Designing a minibinder for a halobacterial ester cyclase

A tryptophan sits on a strand of this ester cyclase from Halobacteria, with a phenylalanine and a glutamine nearby and acidic residues around the edges. Our 68-residue minibinder lays two helices across this site. All structures and binding outcomes here are computed, not measured.

Target: MASASAPTPTGNERIARRSPEEVASEGNVGLIDEICAEDVLDHSPLGEVRGRDELKAQISGLKESFSDFSATVEDAITEGDTVAMRVTLRGTHDGAFMGIEPTGKPIEVGNMVFTRIEDGVIAERWVQPDMLGMLTQLGAVEPPTA

Starting binder: MKKLSKKEKYEKAAELQKEMNIVFNLIMKLEFKAERNGGMSEEDEKKMEELKKKYKELMEQMVEVLRA

Predicted starting complex, target first:
């Protein structure tokens, strides 16, 4: 009898997935030394950071802003050294975030992560969350009345 | 333009999100094209640098909306 099963990630997909799954969700920021290039470049709404230490600090700050922060990889597409991931971000806004005082409200938003692997490690990432959805959930913006 | 209402913030953030999505998709397409072609042409490299600069500018503007 056969059941549907997810494909086993390729080597590059496995490397790319460790960032949301092990670093962001589990808080293992030290893993960045293993899975990222020394001069890794990360582009996100939190700003551009370069190097392992800056990336560790940015992710640690994010986890201080949101308790129980998690990043769930829903889908991944890999072509050679390039991995695109569809991610769901969750957490509770318990600390200051981008100048917004804590609201105590939960977030659940989509996030696209595009990762370039070079020599078996993450060399560059682009992170594109649904910022509008997040800001709406936090009550920082007000959509038009439906 | 120092203080924005929540409705005004929504309108600005929505426009920025749309522009960022477009630029993000273009960057992704160029990277996949480069992967398939085994490299990036000089013209595509110039376009990528312009897109990266625009993406950074849009991210900075989103931060400004959050702080307004």
């Amino acid at each position: 009898m056969a059941s549907a099963s997810a494909p086993t990630p390729t080597g590059n997909e496995r490397i790319a997935r460790r960032s949301p799954e092990e670093v962001a969700s589990e808080g293992n920021v030290g893993l960045i030394d293993e899975i990222c290039a020394e001069d890794v470049l990360d582009h996100s709404p939190l700003g551009e950071v370069r190097g392992r230490d800056e990336l560790k600090a940015q992710i640690s700050g994010l986890k201080e802003s949101f308790s129980d922060f998690s990043a769930t990889v829903e889908d991944a597409i890999t072509e050679g050294d390039t991995v695109a991931m569809r991610v769901t971000l969750r957490g509770t806004h318990d600390g200051a975030f981008m100048g917004i005082e804590p609201t105590g409200k939960p977030i659940e938003v989509g996030n696209m992560v595009f990762t370039r692997i070079e020599d078996g490690v993450i060399a560059e990432r682009w992170v594109q969350p649904d910022m509008l959805g997040m800001l709406t959930q936090l009550g920082a913006v007000e959509p038009p009345t439906a | 333009m120092k203080k924005l209402s929540k409705k005004e913030k929504y309108e600005k953030a929505a426009e920025l999100q749309k522009e960022m999505n477009i630029v993000f998709n273009l960057i992704m397409k160029l990277e996949f094209k480069a992967e398939r072609n085994g490299g990036m042409s000089e013209e595509d490299e110039k376009k990528m640098e312009e897109l990266k600069k625009k993406y950074k500018e849009l991210m900075e503007q989103m931060v400004e909306v959050l702080r307004a």

Each trial is compared with the baseline, the best design so far. Substituted residues belong to the binder, and the partners they touch belong to the target.

1. Problem: K6, early in the first helix, lies against A140, V141 and E142 and hydrogen-bonds to the G139 and E142 backbones. Is K6->L an improvement or a regression? Solution: A large predicted regression, with no reliable binding mode. Leucine's side chain cannot donate a hydrogen bond, so a tether to G139 is probably lost.

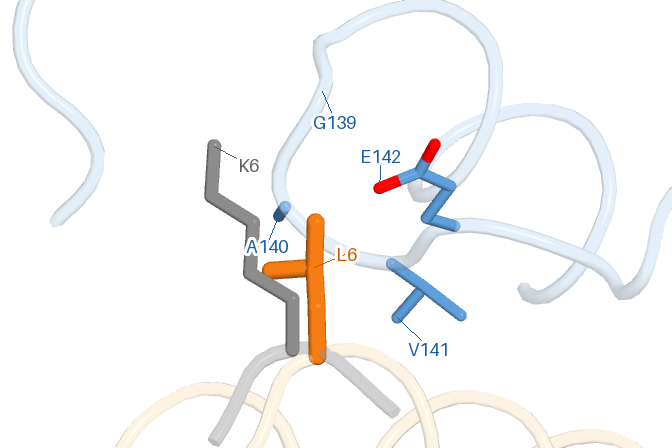
K6->L beside target G139 to E142, with the old side chain gray, the new one orange and target residues blue. Only one of the repeated predictions is pictured each time, with dashes for its possible hydrogen bonds; the description keeps to bonds found in a majority of the models.

2. Problem: Y10 rests on L132 and V141 to P144. On the second helix, K52 pairs with E124, Y55 hydrogen-bonds to V127 and Q128, and both touch W126. In what direction would Y10->V, K52->V and Y55->I move binding? Solution: Sharply downward, the prediction says, with no convincing complex. These shorter, nonpolar side chains likely sacrifice both reach and polar bonds, though blame cannot be divided.

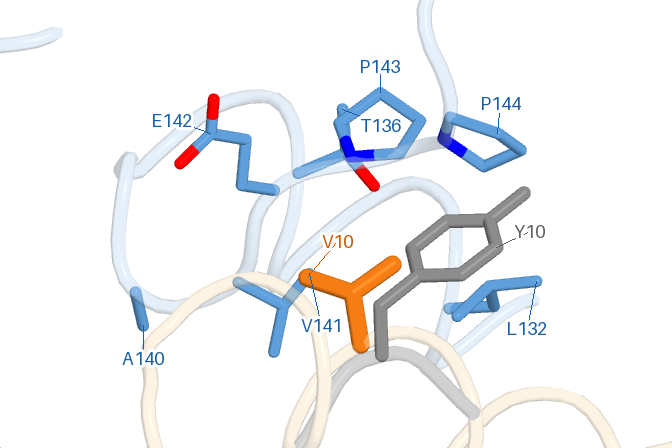
Y10->V overlaid on the baseline pose, near target L132 and V141 to P144.

3. Problem: N21, midway along the first helix, hydrogen-bonds to Q128. If we introduce N21->H, should the binder improve? Solution: No, expect a decline. Histidine touches Q128 without bonding to it, suggesting that the small amide has the better geometry.

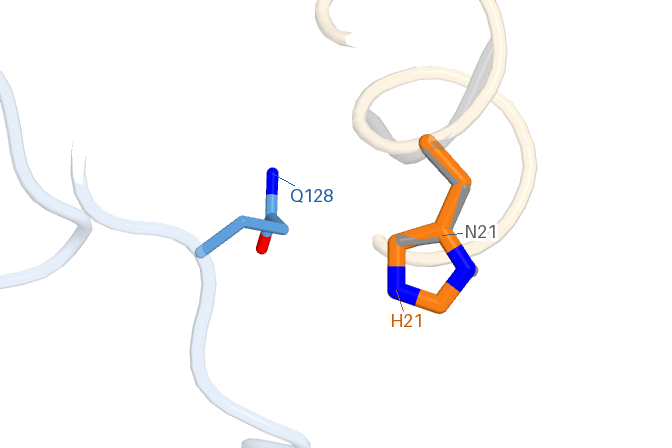
N21->H beside target Q128.

4. Problem: E31 touches F114 and sits near the similarly charged E124. Is E31->R a gain or a loss? Solution: Neither; it is predicted to perform on par. Arginine hydrogen-bonds to T82 and touches F114, W126 and R116, perhaps exchanging one charge repulsion for another with R116.

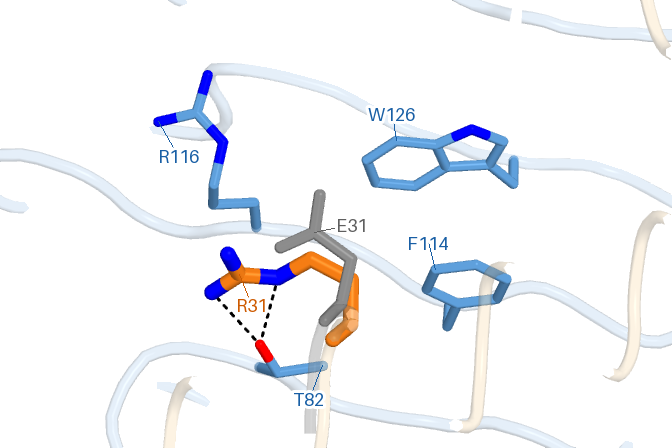
E31->R among target T82, F114, R116 and W126.

5. Problem: K6 holds the G139 loop, Q17 hydrogen-bonds to the backbones of P129, M131 and L132, and I27 touches W126. Which way would K6->F, Q17->D and I27->V move binding? Solution: Far downward in the model, which cannot place the binder confidently. Losing lysine might suffice, as in trial 1, but aspartate also lacks glutamine's reach and hydrogen-bond donor.

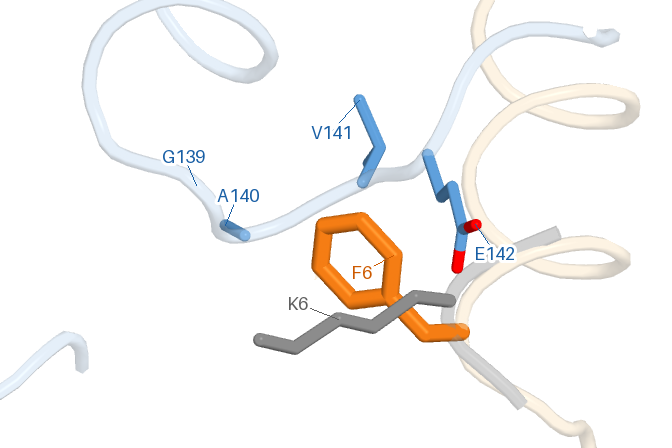
K6->F overlaid on the baseline pose, beside target G139 to E142.

6. Problem: E35 touches E79 and G80 and hydrogen-bonds to the D81 backbone, despite their shared charge. Should we expect E35->Y to help? Solution: No, a decline is expected. Tyrosine keeps the E79 and G80 contacts but loses the hydrogen bond, which apparently outweighs any relief from repulsion.

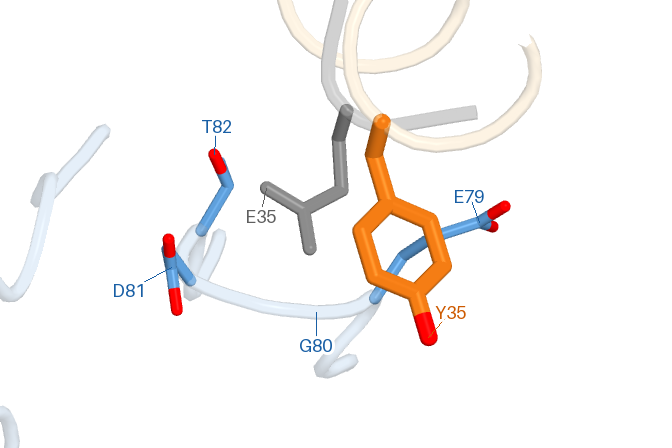
E35->Y beside target E79 to T82.

7. Problem: K6 runs alongside A140 to E142 and bonds to G139. Is K6->I an advance or a setback? Solution: A large predicted setback, leaving no trustworthy pose. Isoleucine fares like leucine, again suggesting that nonpolar bulk cannot replace lysine's charged tip.

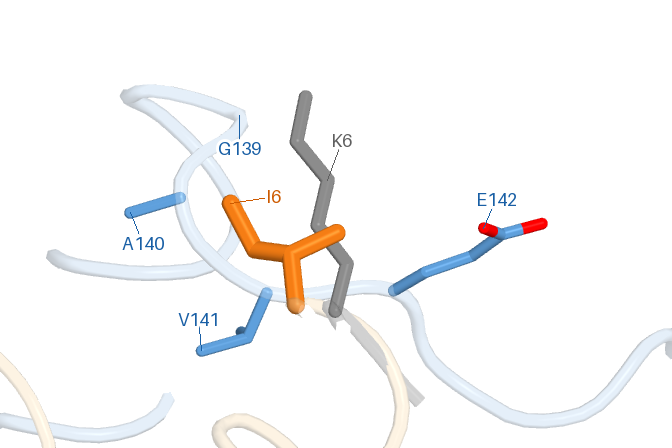
K6->I overlaid on the baseline pose, beside target G139 to E142.

8. Problem: Q17 bonds to the backbone around M131, M28 rests on F114, and K56 grazes E48. Where would Q17->T, M28->F and K56->E take binding? Solution: Steeply downward in the prediction, with no dependable placement. Threonine may be too short, phenylalanine too bulky, or glutamate repelled by E48; the trial cannot separate these.

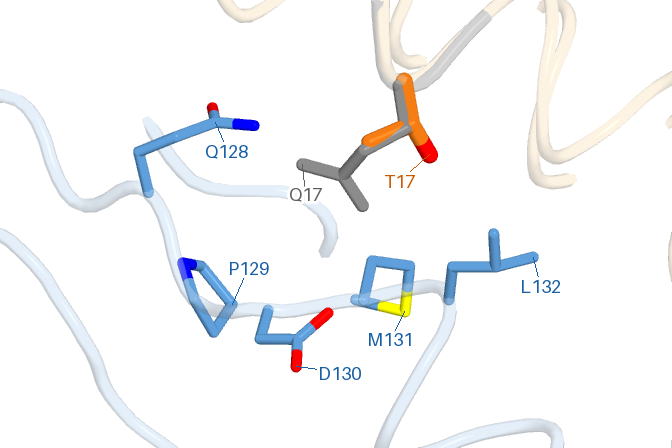
Q17->T near target Q128 to L132.

9. Problem: R36, at the far end of the first helix, forms a salt bridge with E79. Would R36->E improve the binder? Solution: No, expect a large decline. Glutamate hardly reaches E79, and the charge reversal plausibly turns attraction into repulsion along this acidic edge.

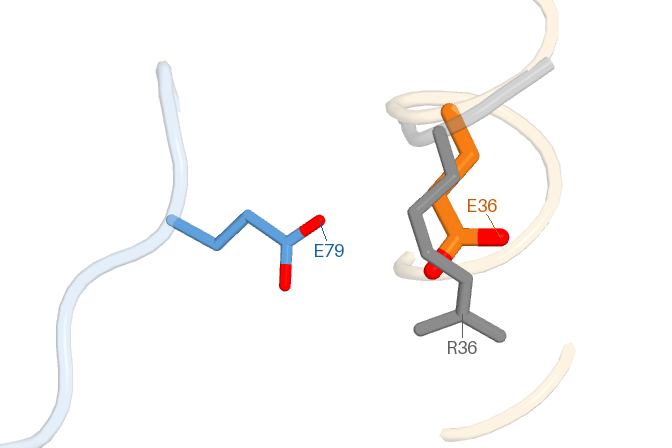
R36->E beside target E79.

10. Problem: F24 nestles among M112, F114, W126 and Q128. Is F24->Q an improvement or a regression? Solution: A predicted regression. The binder shifts, and glutamine hydrogen-bonds to E48 and the S44 backbone instead. Those bonds seem a poor trade for covering a largely hydrophobic patch.

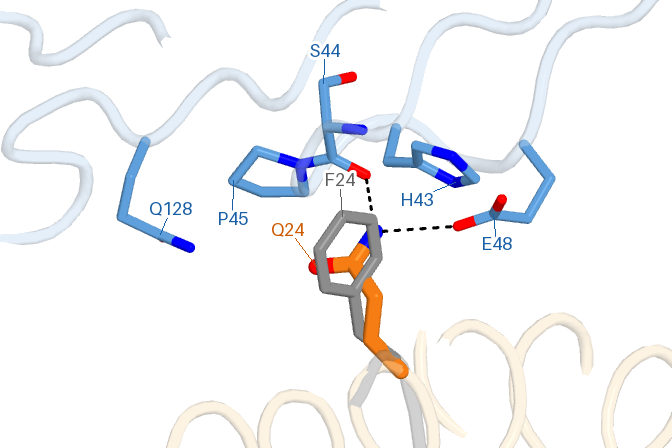
F24->Q near target S44, E48 and Q128, with the old binder overlaid on the new pose.

11. Problem: F32 lies on E79, T82, A84 and F114, E35 bonds to D81, and M62 brushes M131 and L135. How would F32->W, E35->M and M62->R move binding? Solution: Strongly downward by prediction, with no credible complex. A crowded ring, a lost hydrogen bond and a charge beside nonpolar residues are all possible causes.

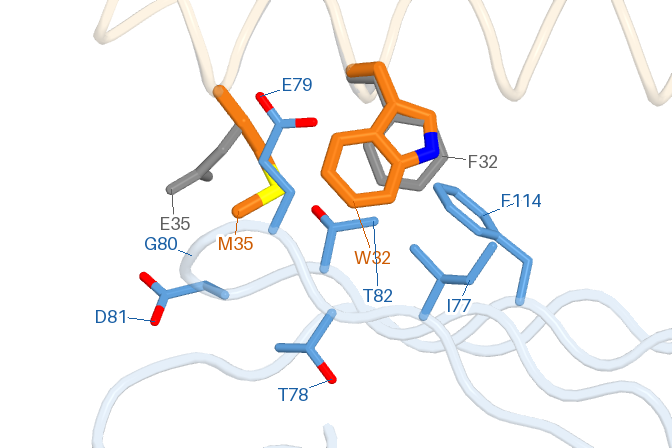
E35->M and F32->W overlaid on the baseline pose, near target I77 to T82 and F114.

12. Problem: K7 touches E142, M28 touches F114, and Y55 lies on W126 while bonding to V127 and Q128. Should we expect K7->Q, M28->I and Y55->R to help? Solution: Yes, improvement is expected, and all three substitutions enter the baseline. Q7 meets P144, I28 spans F114 and W126, and R55 keeps tyrosine's hydrogen bonds while adding one to the H43 backbone. Broader packing and the extra bond may both contribute, but neither is isolated.

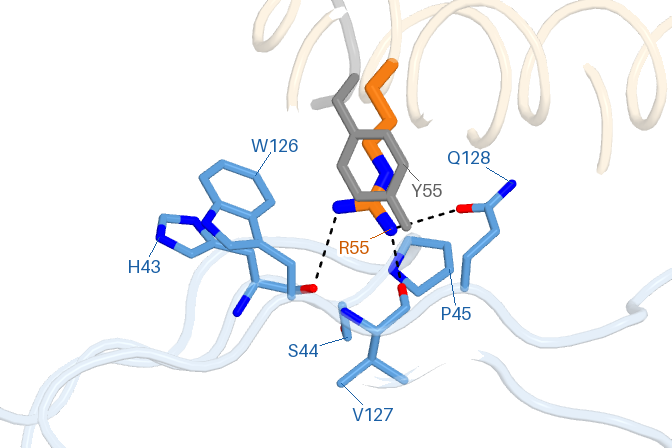
Y55->R among target H43 to P45 and W126 to Q128.

13. Problem: Q17 bonds to the M131 and L132 backbones, E31 now touches W126, and R55 bonds to H43, V127 and Q128. Are Q17->M, E31->W and R55->Y together a gain or a loss? Solution: A large predicted loss. W31 touches a broad patch and bonds to E124, but M17 makes no hydrogen bonds and Y55 keeps only the one to Q128. The missing backbone bonds may outweigh the added packing.

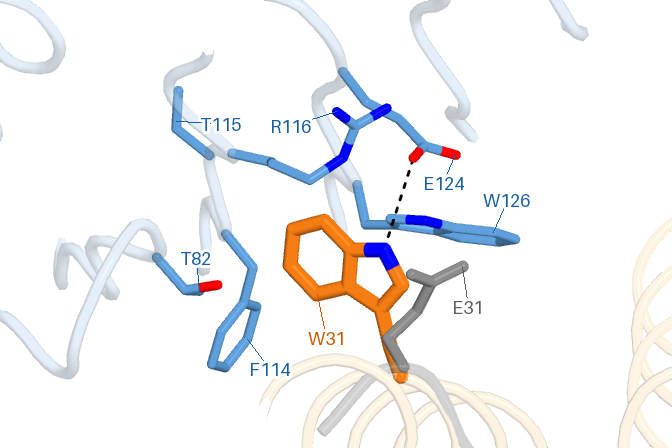
E31->W among target T82, F114, R116, E124 and W126.

14. Problem: A13 skims L132, I28 covers F114 and W126, and R55 links H43 with V127 and Q128. In what direction would A13->L, I28->M and R55->Y move binding? Solution: Downward, as modelled. L13 makes only glancing contacts, M28 misses W126, and Y55 lacks the H43 bond. This is consistent with I28, R55 or both helping in trial 12.

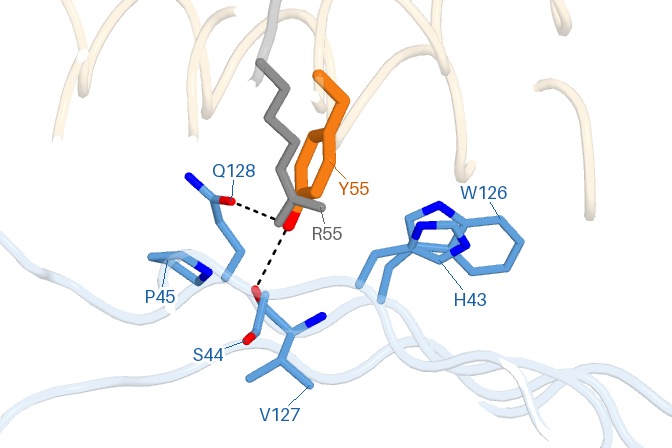
R55->Y among target H43 to P45 and W126 to Q128.

15. Problem: F24 sits against M112, F114, W126 and Q128. If we introduce F24->Y, should the binder improve? Solution: No, expect a steep decline. Tyrosine bonds to the H43 and V127 backbones and loses contact with M112, F114 and W126. As with glutamine, a polar group seems to draw this residue off its hydrophobic seat.

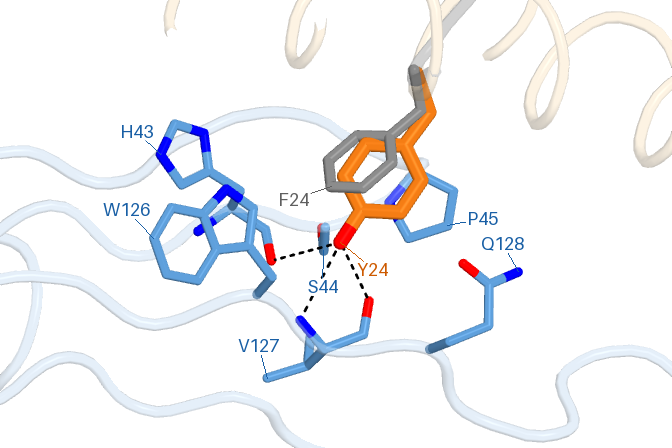
F24->Y near target H43 to P45 and W126 to Q128, with the old binder overlaid on the new pose.

16. Problem: Y10 lies on L132 and V141 to P144, F24 on the patch around W126, and F32 on E79, T82 and F114. Are Y10->W, F24->S and F32->N a step forward or back? Solution: A long step back in the prediction, with no reliable fit. Removing two rings and enlarging a third probably spoils packing, though no single culprit emerges.

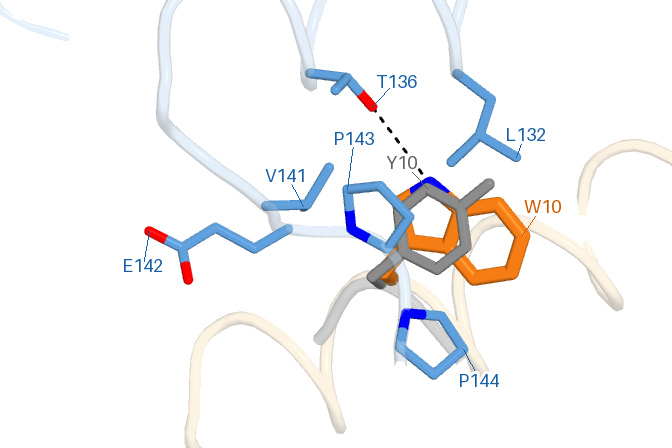
Y10->W near target L132, T136 and V141 to P144.

17. Problem: A13 skims L132, E35 bonds to the D81 backbone, and R55 bonds to H43, V127 and Q128. Which way would A13->G, E35->K and R55->D move binding? Solution: Far downward, by computation. K35 gains a salt bridge with D81 and a bond to T82, but D55 loses all of arginine's hydrogen bonds. That loss, perhaps with glycine loosening the helix, could mask any benefit from lysine.

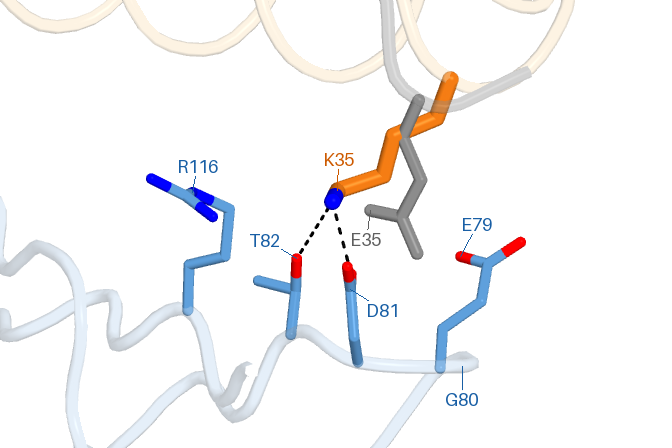
E35->K near target E79 to T82 and R116.

18. Problem: E31 touches W126 and remains close to the negatively charged E124. Should we expect E31->V to help? Solution: Yes, improvement is expected, and it joins the baseline. Valine keeps the W126 contact and likely relieves the repulsion without setting a positive charge beside R116, as arginine did.

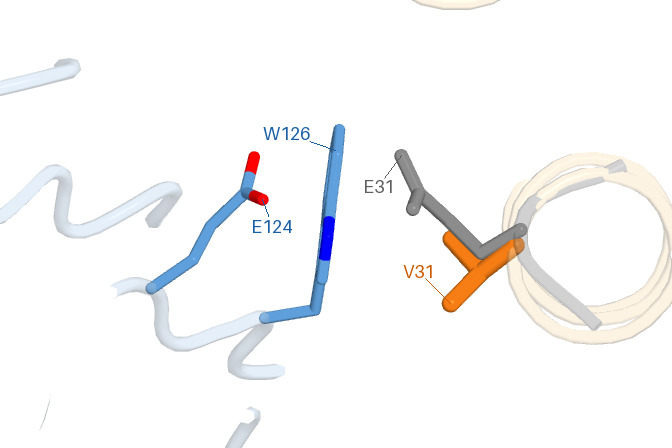
E31->V beside target E124 and W126.

The best design carries K7->Q, M28->I, E31->V and Y55->R. It has a confidently modelled interface and is predicted to bind far better than the start.

Final binder: MKKLSKQEKYEKAAELQKEMNIVFNLIIKLVFKAERNGGMSEEDEKKMEELKKKRKELMEQMVEVLRA

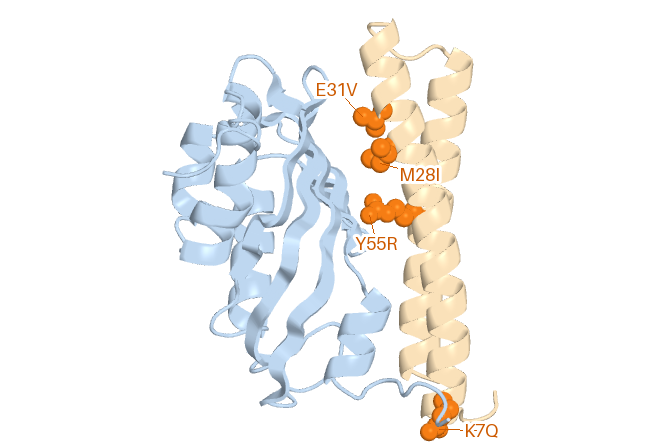
The final complex, with the target pale blue, the binder pale orange and side chains that differ from the start as orange spheres.

What does this target want? The predictions favor nonpolar cover over its F114 and W126, supplied by binder F24, I27, I28, V31 and F32. The clearest cases are phenylalanine at 24, where both glutamine and tyrosine fare worse, and a small, uncharged side chain at 31.

Around that patch, they favor well-placed hydrogen bonds: binder K6 to the target's G139 backbone, N21 to Q128, and E35 to the D81 backbone. Binder Y10 on the target's terminal loop, Q17 reaching the backbone around M131, and R55 reaching V127 and Q128 also look valuable, though each is changed only alongside other substitutions.

They disfavor nonpolar side chains at binder position 6, polar groups at 24, bulky rings at 21 or 35, and glutamate at 31 or 36, near the target's own acidic residues.